Biochemist: The target is an ABM domain-containing protein from Agromyces sp. Soil535: MGVVMTQPFILVASYPVKPNKLDEIQDRCQSIAALVESNEPQLLAFHFYFDEAGGRLGVIQVHPDAASMERHMEVIAEHLATAWDWLDDEGGEQHWFGTPPDVLTHYAVEHGETVDAFAAHVAGFTRSQASLVG

The starting binder is a nanobody: QVQLQESGGGLVQPGGSLRLSCSASGSTFIFNDMGWYRQALGKQRELVANIASDGKTYYIDSVKGRFTISRDNAKNMVYLQMNSLKPEDTAVYFCNAIPRLLKGVILLALYWGQGTQVTVSS

Computed backbone of the complex, before any changes:
Amino acid sequence: MGVVMTQPFILVASYPVKPNKLDEIQDRCQSIAALVESNEPQLLAFHFYFDEAGGRLGVIQVHPDAASMERHMEVIAEHLATAWDWLDDEGGEQHWFGTPPDVLTHYAVEHGETVDAFAAHVAGFTRSQASLVG
Amino acid sequence: QVQLQESGGGLVQPGGSLRLSCSASGSTFIFNDMGWYRQALGKQRELVANIASDGKTYYIDSVKGRFTISRDNAKNMVYLQMNSLKPEDTAVYFCNAIPRLLKGVILLALYWGQGTQVTVSS
Repeated sequence: MGVVMTQPFILVASYPVKPNKLDEIQDRCQSIAALVESNEPQLLAFHFYFDEAGGRLGVIQVHPDAASMERHMEVIAEHLATAWDWLDDEGGEQHWFGTPPDVLTHYAVEHGETVDAFAAHVAGFTRSQASLVG
Repeated sequence: QVQLQESGGGLVQPGGSLRLSCSASGSTFIFNDMGWYRQALGKQRELVANIASDGKTYYIDSVKGRFTISRDNAKNMVYLQMNSLKPEDTAVYFCNAIPRLLKGVILLALYWGQGTQVTVSS
């Protein structure tokens, strides 16, 4: 069967790391990424980056569709709800690209000062690996 | 571990009323958004109503004026008062909740209840 032509949902965010937790970044990010990878086989990319000069954690998530983002939120609830206490609870920034899952439709409207959303896709592509048909 | 539990579903005649409740157990968190969704047999899940922690509400057009969502933040409870029920309201009703997050979308946790059946028939 051919390639599914979907518009991805992409999240780019950054958060200050608590100053007394900087030495925990590597272990925390590795543990979270491993859980996400094992529970979300549809997720196209999930990367943490760190801005050492600014003390900020960056995260990039590339979801093939809105349903992938909803699944990610469920994985957080099931496995990672308390895994984020090393991040500062102020100064987070988020950019959403694409149509979010319906559970977040009101979040973007109600919290527009913390989320900068770009819902209308104009052009682009996502390269995919062909998989063997089993 | 957080669990959401719905109650209050059942069989009711057209024009009747039901009150759904949803409780969060195992949690001391305040939830930012709580809501009700429904899924009729053979259909996709759809939003019914949402309520934010500050009390702001949203309803789909087909239930406006008939359904009222409310919450008790101290108890992490959400309620759906359903009046003037119609056969097309027949569905499994699910509550959901998104906790107050420290850091936005990467930290957004989505909890779903197990669902409660509402059947409107004569």

Where do they meet?

Structural biologist: Numbering each chain sequentially, without an antibody scheme, the binder's CDR3 lies across a largely hydrophobic surface including target Y15, M73, W84, V103 and Y107. Target E70, E74, D89 and E110 add negative charge. All structures and binding effects here are computed, not measured, and may be mistaken.

Biochemist: Binder D33 sits near target E110, L102 touches target D89, and L110 contacts target E70, M73, E74 and V103. What is the verdict on D33N, L102R and L110F: tighter, looser or the same?

Structural biologist: Much looser, as predicted. R102 forms a salt bridge with target D89, but F110 loses both glutamate contacts and the backbone hydrogen bond to target M73. The ring may fit poorly, though no substitution is isolated.

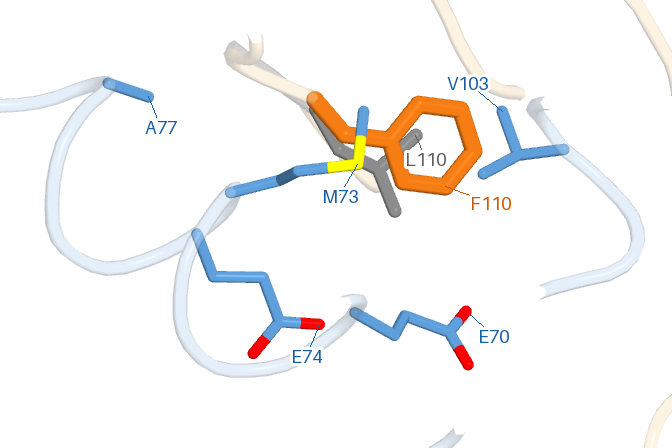
L110F is shown with the old side chain gray, the new one orange, and target residues including M73 and V103 blue. Only one of the repeated predictions is pictured each time, with dashes for its possible hydrogen bonds; some don't hold up in repeat predictions, and the text doesn't count them.

Biochemist: A52, in CDR2, grazes target E110. Briefly, A52Q and binding?

Structural biologist: Essentially no predicted effect. Q52 contacts target E110 and hydrogen-bonds to the backbone of target H106, but lost CDR3 contacts may offset that. The parent stays.

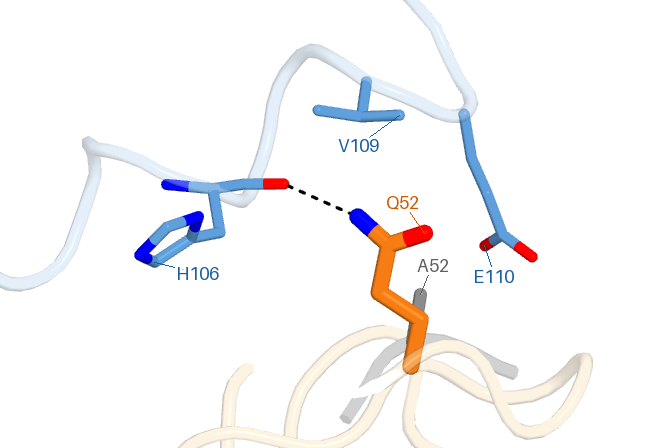
A52Q appears beside target H106, V109 and E110.

Biochemist: N32 hydrogen-bonds to target H111, and A109 rests against target I76 and A77. Is the N32R, A109P variant predicted to bind more strongly?

Structural biologist: No, far more weakly, and its placement is too uncertain to read contacts. Proline might distort the backbone next to binder L110, but arginine could also be responsible.

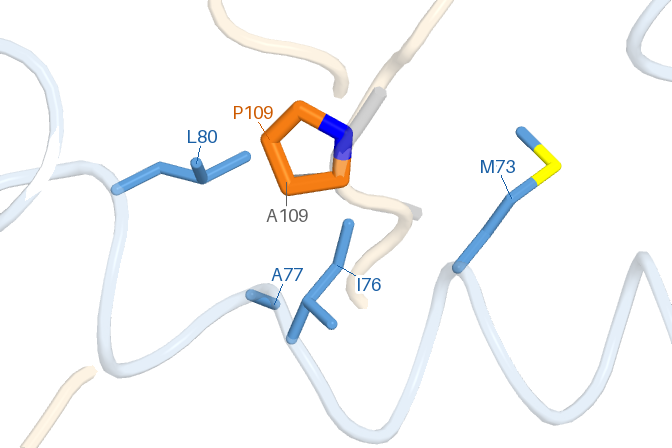
A109P is shown with target M73, I76, A77 and L80.

Biochemist: In CDR3, N96 and G104 only brush the target, while L107 contacts target W84. Do N96D, G104A and L107I sacrifice binding strength?

Structural biologist: Yes, predicted strength falls. A104 gains a backbone hydrogen bond with target D89, and I107 adds target L80, so the contacts don't explain the loss.

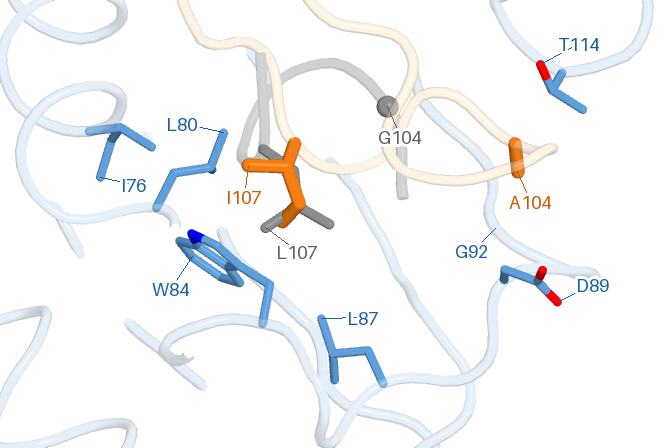
L107I and G104A appear with target L80, W84 and D89.

Biochemist: L108 nestles among target M73, L104 and Y107, while A109 and L110 lie along the helix bearing target M73 and A77. Your verdict on L108M, A109N and L110Y?

Structural biologist: Far looser in the prediction, with no reliable bound arrangement. Changing three neighbors to longer or more polar residues probably spoils a close hydrophobic fit.

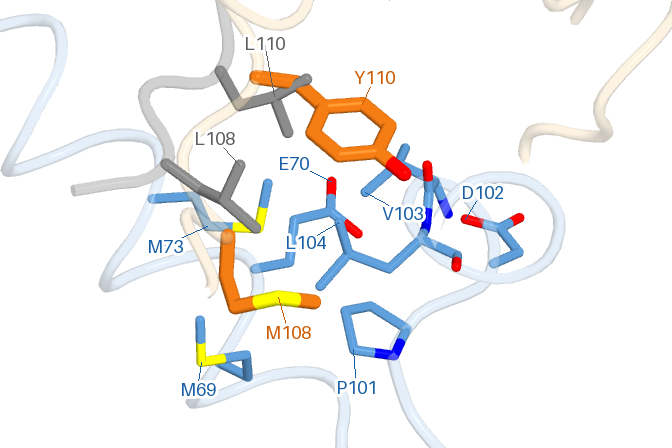
L108M and L110Y are overlaid on the parent's pose, near target M69, M73, V103 and L104.

Biochemist: K103, in CDR3, leans on target D89. In brief, what does K103I do to binding?

Structural biologist: It is predicted to impair it. I103 contacts target W84 and L87, with a backbone hydrogen bond to target Y15, while binder L102 leaves target D89. A hydrophobic side chain may pull the loop out of position.

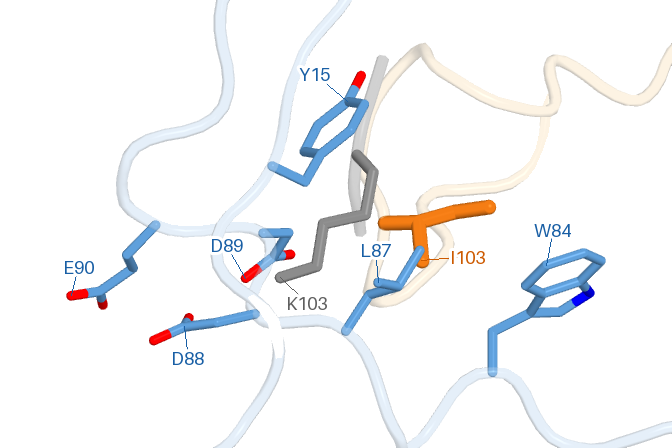
K103I is shown with target Y15, W84, L87 and D89.

Biochemist: And K103Q, replacing that same lysine beside target D89: is it predicted to bind more strongly?

Structural biologist: No, it appears comparable. Q103 touches target W84 and hydrogen-bonds to its backbone. Together, these variants suggest that polarity matters more than charge here. The starting design remains the parent.

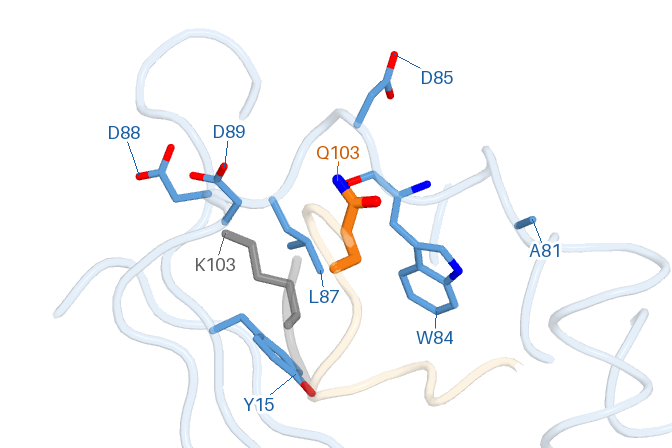
K103Q is shown with target Y15, W84 and D89.

Biochemist: Y58, in CDR2, rests on target H106. Does Y58F sacrifice strength?

Structural biologist: No, predicted strength improves, and this becomes the parent. F58 keeps that contact; elsewhere, L101 reaches target A81 and W112 hydrogen-bonds to target E70. Removing the hydroxyl may make the ring cheaper to bury.

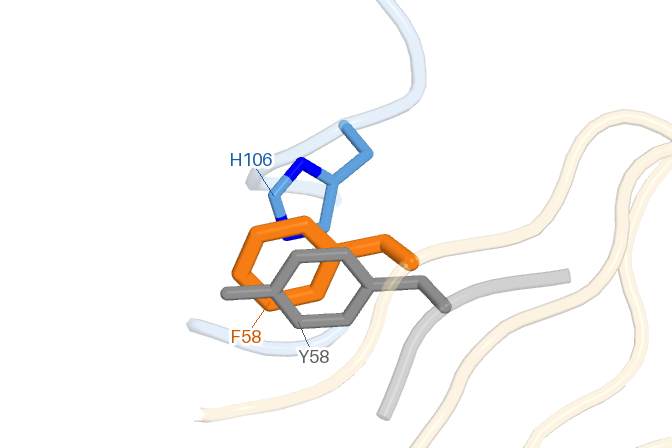
Y58F appears beside target H106.

Biochemist: In this parent, N32 contacts target Y107 and H111, and the I106 backbone hydrogen-bonds to target Q94. N32D with I106P: tighter, looser or the same?

Structural biologist: Tighter, by prediction, and both carry forward. D32 keeps the same contacts. P106 adds a backbone hydrogen bond to target Y15 and settles against target Q94, Y107 and V115. Proline may stiffen CDR3 in a useful shape, though its contribution isn't isolated.

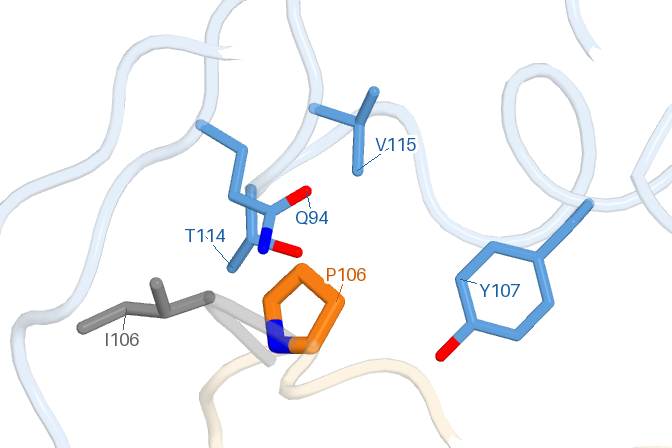
I106P is shown with the old binder overlaid on the new pose, near target Q94, Y107 and V115.

Biochemist: D32 hydrogen-bonds to target Y107 and touches target H111; N96 skims target V103. Briefly, D32I plus N96D?

Structural biologist: They impair modelled binding. The binder shifts, I32 finds no stable partner, and D96 hardly reaches the target. The lost hydrogen bond or an uncompensated charge could be the cost.

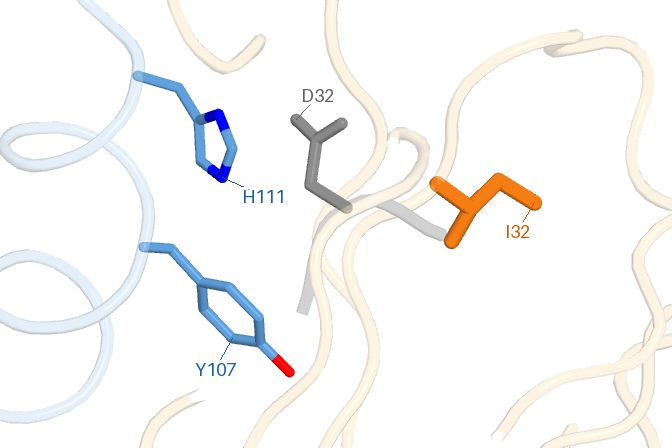
D32I appears with target Y107 and H111.

Biochemist: D32 has those same partners, G104 pairs backbones with target D89, and L108 contacts target M69, M73, W96, L104 and Y107. Is the D32K, G104R, L108T variant predicted to bind more strongly?

Structural biologist: No, it appears much weaker. K32 gains a salt bridge to target E110 and R104 keeps the backbone bond, but T108 retains only target M69 and M73. Small, polar threonine probably underfills that pocket, although the other substitutions may contribute.

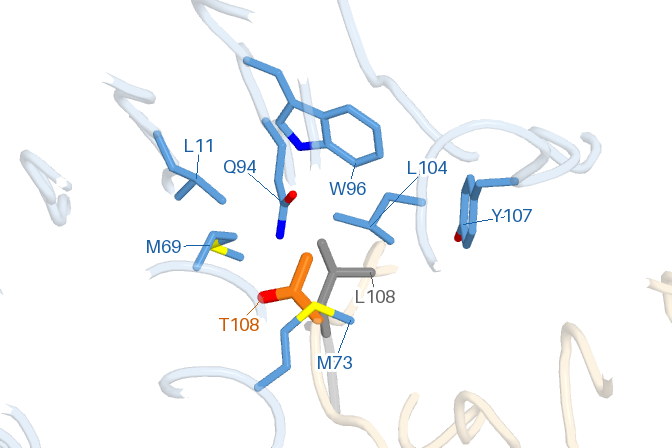
L108T is shown among target M69, M73, W96, L104 and Y107.

Biochemist: L102 now lies against target Y15, L87 and D89. Does L102Q sacrifice strength?

Structural biologist: Yes, the prediction is weaker. Q102 makes only glancing contacts, and neighboring K103 loses its backbone bond with target D89. Leucine's hydrophobic packing likely steadies this turn.

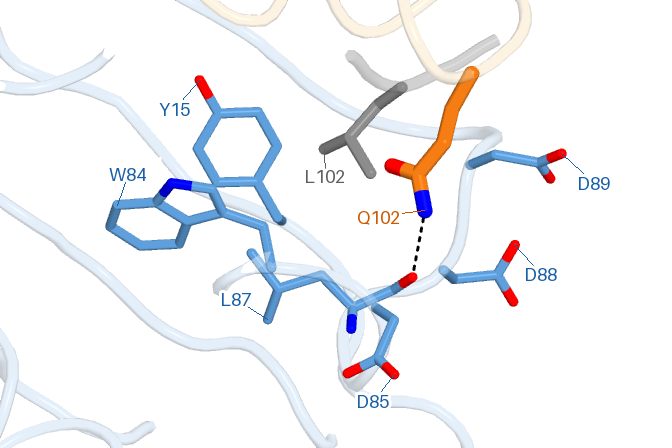
L102Q appears with target Y15, W84, L87 and D89.

Biochemist: A52 still grazes target E110, while P99 and R100 in CDR3 have no consistent partners. Your verdict on A52Q, P99K and R100K?

Structural biologist: Predicted tighter, so all three join the parent. Q52 hydrogen-bonds to the backbone of target E110 and touches target H111. K100 contacts target Y107 and forms a salt bridge with target E113, K99 stays unengaged, and binder D33 replaces D32 at target H111. A52Q alone is neutral in the starting design, so the gain may depend on the lysines or the changed background.

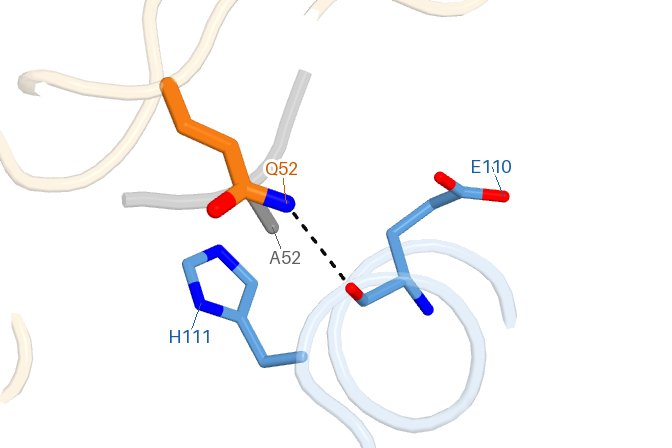
A52Q appears beside target E110 and H111.

Biochemist: L108 contacts target M73, L104 and Y107, and A109 touches target A77. Briefly, L108V with A109L?

Structural biologist: Computed binding suffers. L109 adds target A81, but V108 keeps only target Y107. Like threonine, valine is probably too short for the pocket, though the bulkier L109 may also matter.

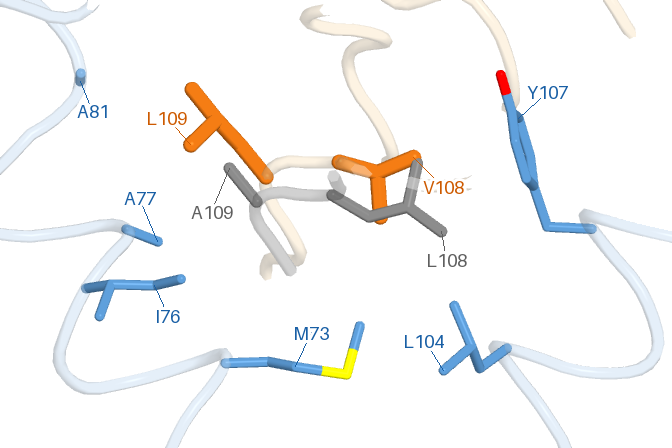
L108V and A109L are shown with target M73, A77, A81 and Y107.

Biochemist: D32 now only brushes target Y107 and H111, L102 touches target Y15, and A109 meets target A77. Is the D32F, L102M, A109M variant predicted to bind more strongly?

Structural biologist: No, it appears weaker. F32 has no lasting contact, M102 adds target W84 and D89, and M109 trades target A77 for target L80 and A81. Binder D33 loses packing against target Y107 and H111. Extra bulk may disturb the fit, but no single cause stands out.

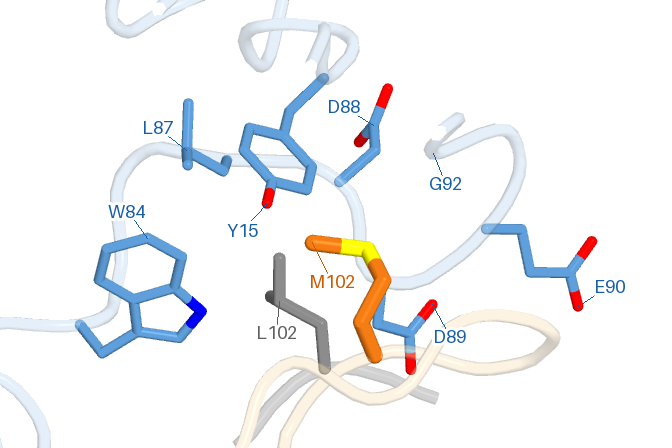
L102M is shown with target Y15, W84 and D89.

Biochemist: Which design comes out best overall?

Structural biologist: The one carrying N32D, A52Q, Y58F, P99K, R100K and I106P, predicted to bind far better than the start, with a confidently modelled interface: QVQLQESGGGLVQPGGSLRLSCSASGSTFIFDDMGWYRQALGKQRELVANIQSDGKTFYIDSVKGRFTISRDNAKNMVYLQMNSLKPEDTAVYFCNAIKKLLKGVPLLALYWGQGTQVTVSS

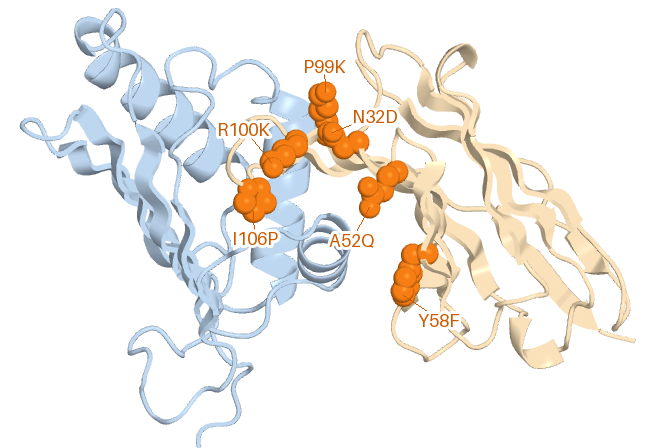
The whole final complex shows the target in pale blue, the binder in pale orange, and side chains that differ from the start as orange spheres.

Biochemist: So what does this target want from a binder?

Structural biologist: The predictions favor a closely fitted hydrophobic CDR3: L108 among target M73, L104 and Y107, L110 hydrogen-bonded through its backbone to target M73, small A109 against target A77, and L102 on target Y15. They also favor a polar residue at binder position 103, phenylalanine at 58 and, alongside D32, proline at 106.

Around that core, the favored design meets the target's acids with polar partners: K100 with target E113, framework R45 with target E70 and D102, and W112 hydrogen-bonding to target E70 and E74. The predictions argue against glutamine at binder position 102 and isoleucine at 103 and, from combined substitutions only, against shortening 108 or enlarging 109 and 110. A new salt bridge is not expected to rescue a variant that loses core packing.